# Antibody variants against a KTSC domain-containing protein from Roseobacteraceae

Target sequence: MIDIKIIESPLSQSVTVEGHRFNIQIYRGQETSWTLEIVNSNGTSFVWDELFQTGKDALRAALADFKNSQLKIF

Starting antibody Fv, numbered sequentially along each chain: VH: QVQLVQSGAEVKKPGASVKVSCKGSGYTLINDAIHWVRQAPGQRLEWIGEISPKDGEISYNQKFKGRVTLTVDISASTAYMELSSLRSEDTAVYYCARDPLWSPTLDYLLVWGQGTLVTVSS VL: DVVMTQSPLSLPVTPGEPASISCRSSQSLQNSRGTNFLNWYLQKPGQSPQLLIYGASNRASGVPDRFSGSGSGTDFTLKISRVEAEDVGVYYCMQYKQRPNTFGQGTKVEIK

Backbone model:
């Protein structure tokens, strides 16, 4: 029996948006959909309420928020 | 400029297989997903599936499950779609389309190949 | 599967006049952050589809400003403020909120 492990997506990455550094973290359990978390340079994180069918869907949701400046308080 | 160039038209008999190629020009495919979409004569566009080389994800429309295989040759910048057990209703124009994984503008399926006509004649 | 329904299916227009195309989805295309996963494409005669509008309301690069998209959730609209001869073709909405991605039936816009 293997314990549930966290699987990191290869799409997890750091980005710079308007001079600010963010870590996009995309991960899941072995039998779960993908979790999306953004961590700013201060270590503060925001986690999306929904899960994503693919890591690409998670990444696209993060980029949509950056495009719409929804992370300005972050 | 970024282009997707597809292989030429094919005529096949029922029960055969077809493999359509889609070559990227002006960039490498490693950071993109490639989607495949078909259009039968007079019909709406129909999504077949996608392949994402960077994270190894492949998704198929269940309508085609078991008959379609998507692959990518990164060194050749070429994606392939193989459809087996062809039927007359598989007669369509098959398109590849680019889904850039790293696009802040969300340009989903922005660049399309020119299309490949596959005719399945009985 | 998410069912996409367009209206009208045929739209004859006089050049210079406005046109409007409706697209409805059987499920919401909006995520918890308010992003709508709905695109509009134009397929001109004999050509591949070309992206006009992404994310319900954003014009793709190079698309004239006479094209605009609006709507959210399950109801979306594409408008052409003044139709030109080069705008003829079949317009499709497409959802990419979930797989399989699905297209509307198409709206054929033609000069009358």
């Amino acid at each position: 029996m293997i314990d549930i492990k966290i699987i990191e997506s290869p799409l997890s990455q750091s980005v710079t948006v308007e001079g600010h550094r963010f870590n996009i973290q995309i991960y899941r359990g072995q039998e779960t959909s993908w979790t999306l978390e953004i961590v700013n340079s201060n270590g503060t994180s925001f986690v999306w309420d929904e899960l994503f069918q693919t890591g690409k869907d998670a990444l696209r949701a993060a980029l949509a928020d950056f495009k719409n400046s929804q992370l300005k308080i972050f | 400029q970024v282009q997707l160039v597809q292989s030429g038209a094919e005529v096949k008999k029922p029960g055969a297989s077809v493999k359509v190629s889609c070559k990227g020009s002006g960039y490498t495919l490693i950071n993109d997903a490639i989607h495949w979409v078909r259009q039968a004569p007079g019909q709406r566009l129909e999504w077949i599936g996608e392949i994402s080389p960077k994270d190894g994800e492949i998704s198929y429309n269940q309508k085609f499950k078991g008959r379609v295989t998507l692959t990518v040759d990164i060194s050749a910048s070429t994606a392939y779609m193989e459809l087996s057990s062809l039927r007359s209703e598989d007669t369509a124009v098959y398109y590849c389309a680019r889904d850039p994984l790293w696009s802040p503008t969300l340009d989903y399926l922005l660049v399309w190949g020119q299309g490949t006509l596959v005719t399945v004649s009985s | 599967d998410v069912v996409m329904t367009q209206s009208p299916l045929s739209l004859p227009v006089t050049p210079g006049e406005p046109a409007s195309i409706s697209c409805r989805s059987s499920q919401s295309l909006q995520n918890s952050r308010g992003t709508n996963f709905l695109n509009w494409y134009l397929q001109k005669p004999g050509q591949s589809p070309q992206l006009l509008i992404y994310g319900a309301s954003n014009r793709a690069s190079g698309v004239p400003d006479r094209f605009s998209g609006s709507g959210s959730g399950t109801d979306f609209t594409l408008k052409i403020s003044r139709v030109e001869a080069e705008d003829v073709g079949v317009y499709y909405c497409m959802q990419y909120k979930q797989r399989p991605n699905t297209f509307g039936q198409g709206t054929k816009v033609e000069i009358k």

All structures and changes in binding here are predictions, not measurements.

## Step 1: S to Y at heavy position 59, R to Y at light position 99

Tyrosines replace heavy S59, which grazes target T54, and light R99, which forms a salt bridge with target D57. The pair is predicted to be harmful, so the starting design remains the parent sequence. No reliable pose emerges, although losing the bridge is a plausible cause.

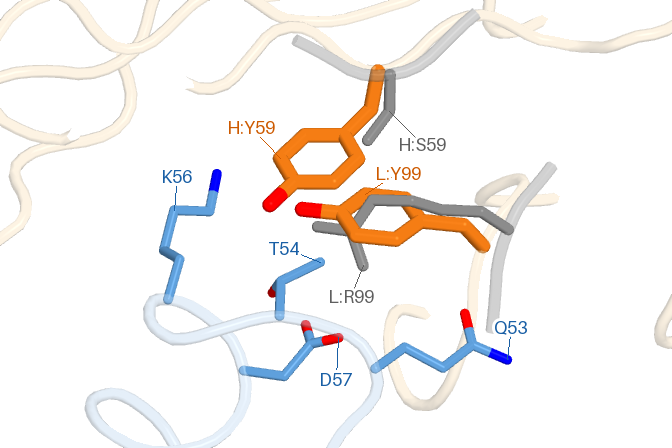
Light R99 and heavy S59 (gray) become tyrosines (orange) near target T54 and D57 (blue). In every panel, a dashed line is a polar contact in that particular model; the text goes by what most predictions agree on, which may be fewer bonds.

## Step 2: A to S at heavy position 33

This swap adds a hydroxyl to heavy A33, which rests against target K56 from CDR-H1. It is predicted to be harmless but brings no gain, and alanine stays. Serine only brushes K56, while light R99 picks up target T54, perhaps compensating.

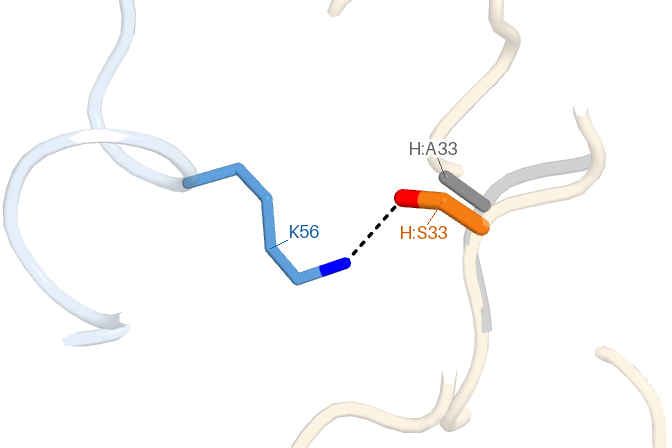
Serine replaces heavy A33 beside target K56.

## Step 3: F to L at light position 37, R to W at light position 99

Light F37 lies against target R60, and light R99 pairs with target D57. Substituting leucine and tryptophan is predicted to be very harmful. The pose is uncertain, and either the lost ring or the lost charge could be responsible.

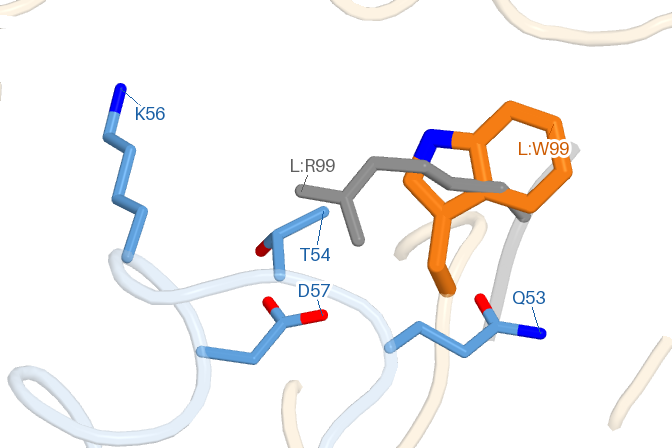
Tryptophan replaces light R99 near target T54 and D57.

## Step 4: E to I at heavy position 50, F to V at light position 37

Branched hydrophobic residues replace heavy E50, at the edge of target K56, and light F37, against target R60. The predicted effect is harmful. No dependable structure results, but removing an acid and an aromatic ring may leave these basic residues poorly partnered.

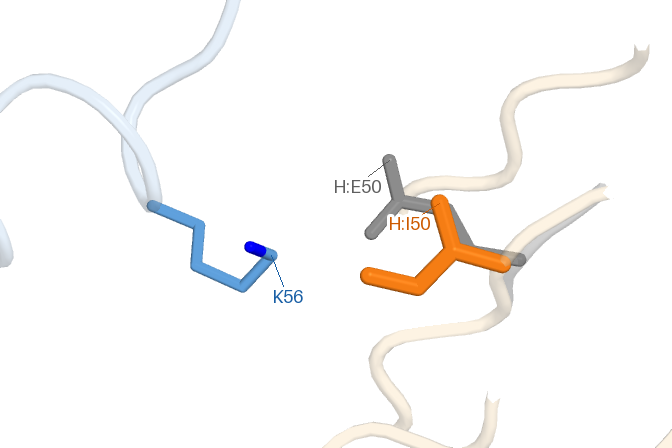
Isoleucine replaces heavy E50 near target K56, overlaid on the earlier pose.

## Step 5: D to S at heavy position 99, Y to E at heavy position 108

In CDR-H3, heavy D99 forms salt bridges with target K56 and R60, and heavy Y108 leans on that arginine. These swaps, which move the acid along the loop, are predicted to be harmful. The binding mode is unresolved; possibly the relocated charge cannot replace the original bridges.

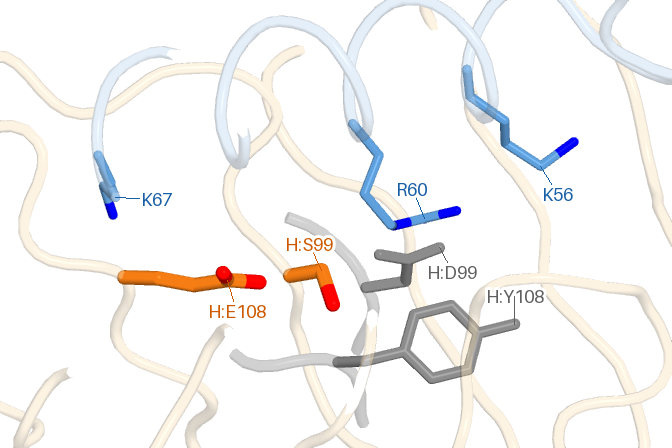
Heavy D99 becomes serine and heavy Y108 glutamate, with target K56, R60 and K67.

## Step 6: L to V at heavy position 106, N to D at light position 58

Heavy L106 touches target helix residues L63 and A64, while light N58 skims target K67. Shortening one and charging the other is predicted to be neutral, and neither swap is kept. Valine loses steady contact while aspartate settles against K67, so the effects may cancel.

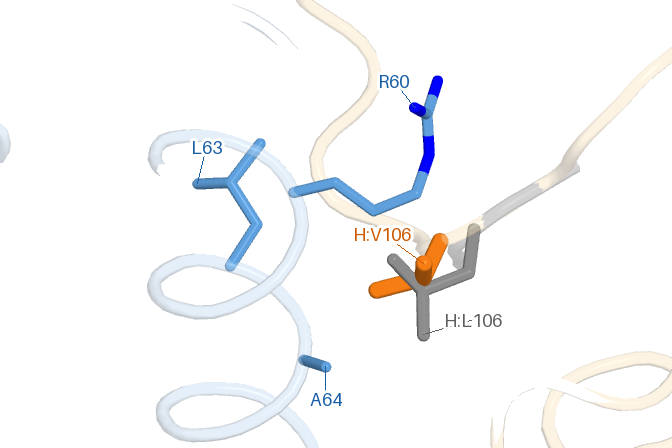
Valine replaces heavy L106 near target L63 and A64.

## Step 7: D to Y at heavy position 99, P to G at heavy position 100

Heavy D99 bridges target K56 and R60, whereas heavy P100 has no lasting target contact. Tyrosine and glycine here are predicted to be harmful. The complex cannot be placed reliably, but lost charge and a floppier loop are both candidate explanations.

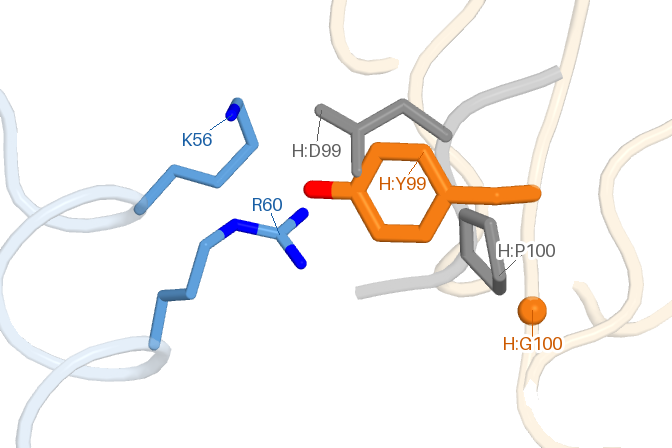
Tyrosine and glycine replace heavy D99 and P100 near target K56 and R60, overlaid on the earlier pose.

## Step 8: D to W at heavy position 99, Y to E at light position 96

Tryptophan replaces the bridging heavy D99, and glutamate replaces light Y96, which sits against target R60. The combination is predicted to be harmless, without improving on the parent sequence, which stands. Tryptophan hardly reaches R60, but light E96 and heavy E50 both form salt bridges to it. Well-placed acids elsewhere can apparently cover for heavy D99.

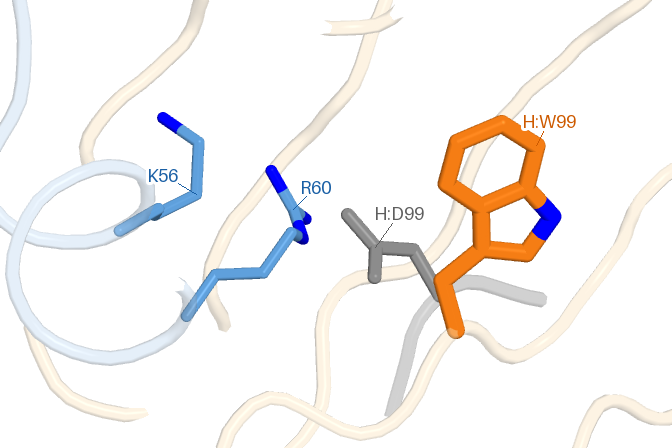
Tryptophan replaces heavy D99 beside target K56 and R60.

## Step 9: D to K at heavy position 99, N to F at light position 58

Lysine reverses the charge facing target K56 and R60, and phenylalanine goes where light N58 grazes target K67. Together they are predicted to be severely harmful. There is no trustworthy pose; charge repulsion is a likely cause, though phenylalanine may contribute.

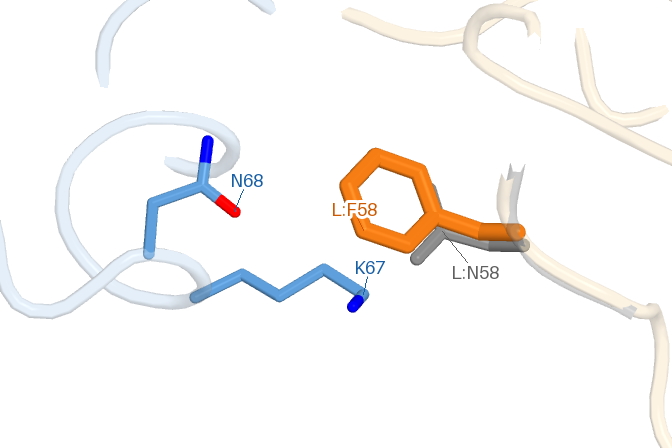
Phenylalanine replaces light N58 near target K67 and N68, overlaid on the earlier pose.

## Step 10: D to M at heavy position 55, N to H at light position 31

Heavy D55 rests on target loop residues P10 and L11, and light N31 lightly touches target E50 and A61. The swaps are predicted to be neutral and are left behind. Methionine keeps both contacts, and histidine engages target E50, F52 and the L51 backbone. Losses, including the hydrogen bond from light S32 to target E50, may offset those gains.

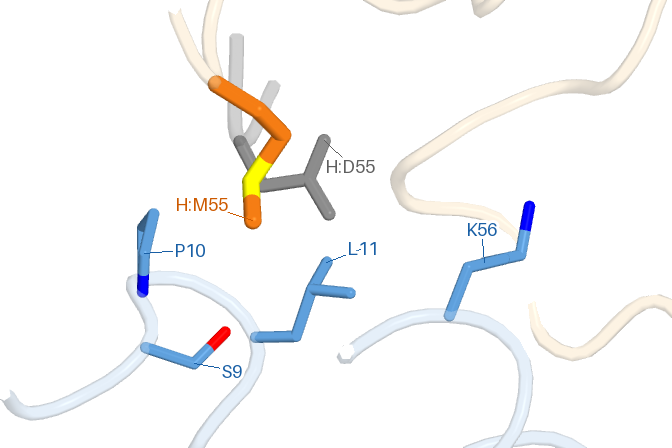
Methionine replaces heavy D55 beside target P10 and L11.

## Step 11: E to K at heavy position 50

Heavy E50 in CDR-H2 makes only marginal contact with target K56. Reversing its charge is predicted to be very harmful. No pose is convincing, but this single swap suggests repulsion from K56, since charges act beyond touching distance.

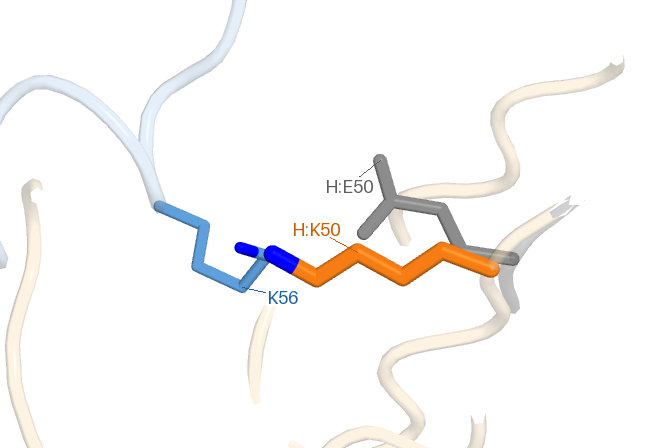
Lysine replaces heavy E50 near target K56, overlaid on the earlier pose.

## Step 12: K to V at heavy position 54, W to F at heavy position 102

Heavy K54 contacts target L11, and heavy W102 covers target Q13, L59 and L63. The smaller side chains are predicted to be helpful, and both enter the parent sequence. Valine brushes target P10 and L11, phenylalanine lies on L11 and Q13, and the heavy L101 backbone gains a hydrogen bond to target Q13. CDR-H3 may seat better, though neither swap can be credited alone.

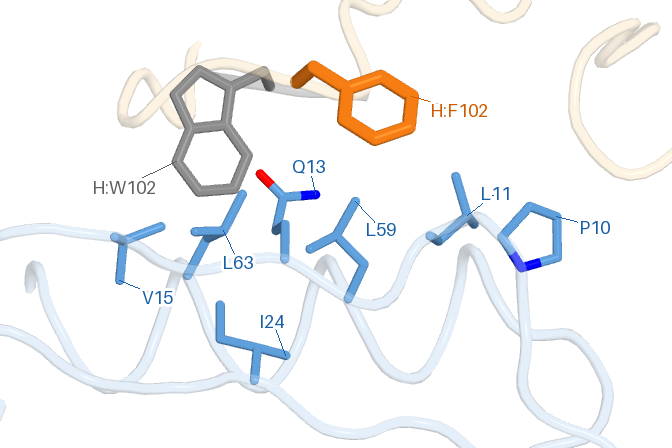
Phenylalanine replaces heavy W102 among target L11, Q13, L59 and L63.

## Step 13: L to W at heavy position 101, S to L at heavy position 103

Heavy L101 nestles against target L11, K56 and L59 and hydrogen-bonds to target Q13, which heavy S103 just reaches. Enlarging both is predicted to be harmful. Tryptophan retains only K56, the new leucine has no steady partner, and heavy F102 loses L11 and Q13. The bulk probably displaces the loop.

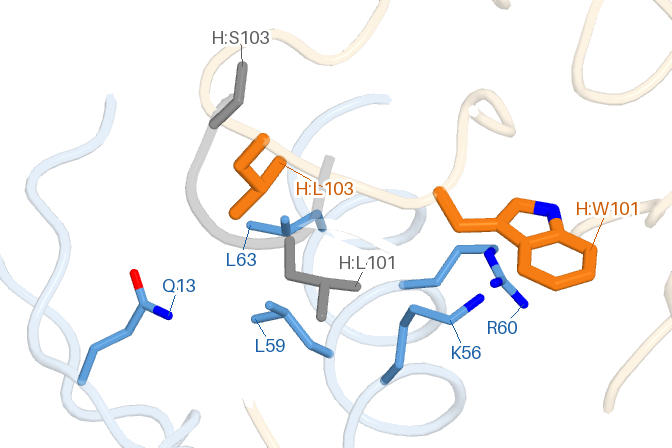
Tryptophan and leucine replace heavy L101 and S103 near target Q13, K56 and L59, with the old binder overlaid on the new pose.

## Step 14: D to E at heavy position 99

This swap lengthens the acid bridging target K56 and R60 by one carbon. It is predicted to be helpful and is carried forward. Glutamate keeps the R60 bridge, heavy E50 switches its bridge from K56 to R60, and heavy S52 hydrogen-bonds to K56. The extra reach may allow a better arrangement of this polar network.

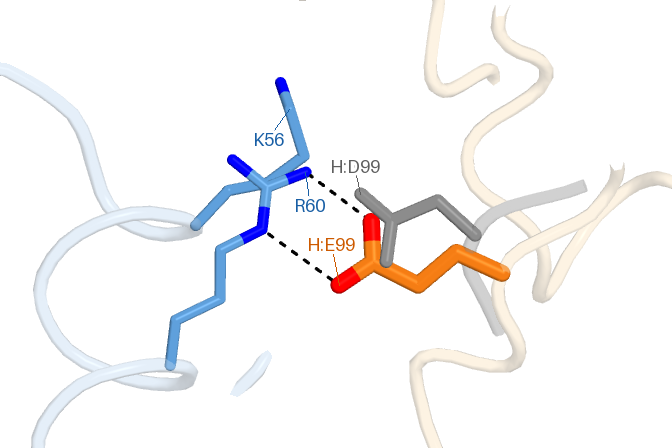
Glutamate replaces heavy D99 beside target K56 and R60.

## Step 15: S to T at heavy position 52, T to N at light position 35

Heavy S52 hydrogen-bonds to target K56, and light T35 in CDR-L1 rests on target A64. The two swaps are predicted to be helpful and join the parent sequence. Threonine only skims K56, which regains its bridge to heavy E50. Asparagine keeps A64 and adds hydrogen bonds to target D65 and N68. Its amide plausibly suits this polar helix surface, although its effect is not isolated.

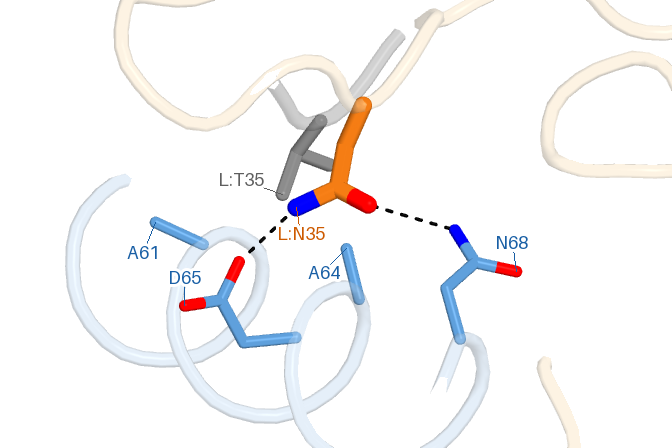
Asparagine replaces light T35 near target A64, D65 and N68.

## Step 16: R to Y at light position 99, N to Y at light position 101

In CDR-L3, light R99 bridges target D57 while lying near the like-charged target K56, and light N101 has no steady contact. Two tyrosines here are predicted to be strongly harmful. They make hydrogen bonds to target T54, K56, D57 and R60, so the new contacts do not explain the result. The lost salt bridge may outweigh them.

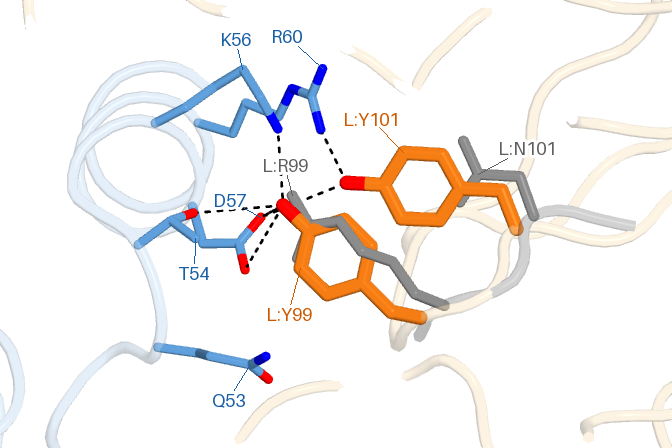
Tyrosines replace light R99 and N101 near target T54, K56, D57 and R60.

## Step 17: E to T at heavy position 99, Y to L at heavy position 108

Heavy E99 now bridges both target K56 and R60, with heavy Y108 against the arginine. The predicted effect of threonine and leucine is harmful. Neither holds a target contact, which probably leaves this basic patch short of partners.

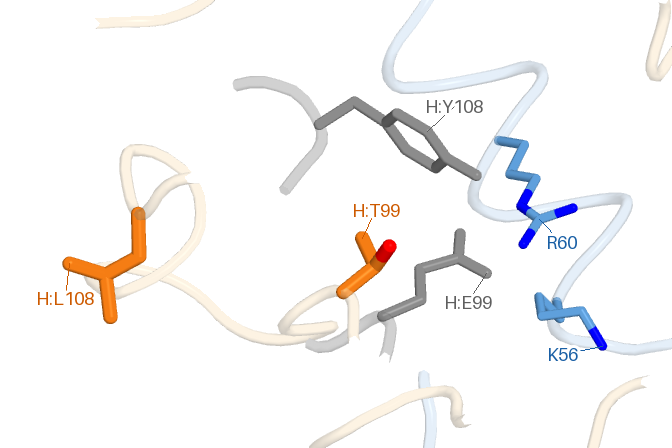
Threonine and leucine replace heavy E99 and Y108 near target K56 and R60.

## Step 18: R to H at light position 99

Histidine replaces light R99, the salt-bridge partner of target D57. This swap alone is predicted to be very harmful. Shorter and mostly uncharged, histidine merely grazes target R60. The lost bridge is the likely reason, consistent with the tyrosine and tryptophan variants here.

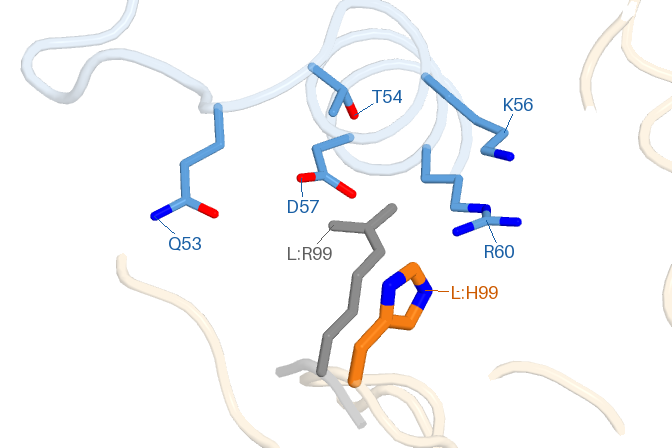
Histidine replaces light R99 near target D57 and R60.

## The resulting design

The best variant comes from step 15 and is predicted to bind far better than the start. It carries heavy T52, V54, E99 and F102, together with light N35.

Final sequence: VH: QVQLVQSGAEVKKPGASVKVSCKGSGYTLINDAIHWVRQAPGQRLEWIGEITPVDGEISYNQKFKGRVTLTVDISASTAYMELSSLRSEDTAVYYCAREPLFSPTLDYLLVWGQGTLVTVSS VL: DVVMTQSPLSLPVTPGEPASISCRSSQSLQNSRGNNFLNWYLQKPGQSPQLLIYGASNRASGVPDRFSGSGSGTDFTLKISRVEAEDVGVYYCMQYKQRPNTFGQGTKVEIK

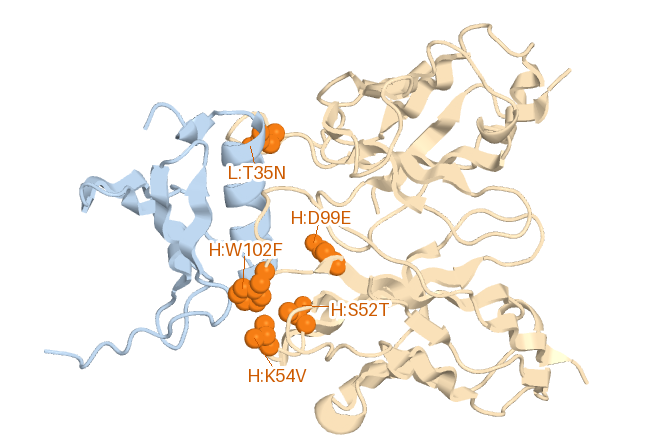
The final complex shows the target in pale blue, the binder in pale orange and the changed side chains as orange spheres.

## What this target wants from a binder

The predictions favor complementary charges along the target helix: acids at heavy positions 50 and 99 facing target K56 and R60, and arginine at light position 99 facing target D57. At heavy position 99, glutamate is preferred to aspartate.

Around this core, they favor moderately sized hydrophobic residues, with heavy L101 and F102 against target L11 and Q13 and heavy V54 by target P10 and L11. An amide at light position 35 appears to suit target D65 and N68. These preferences come from paired swaps and are less certain.

The predictions disfavor lysine opposite the basic patch, removing an acid there without a well-placed substitute, replacing light R99 with a ring, and enlarging heavy positions 101 and 103 together.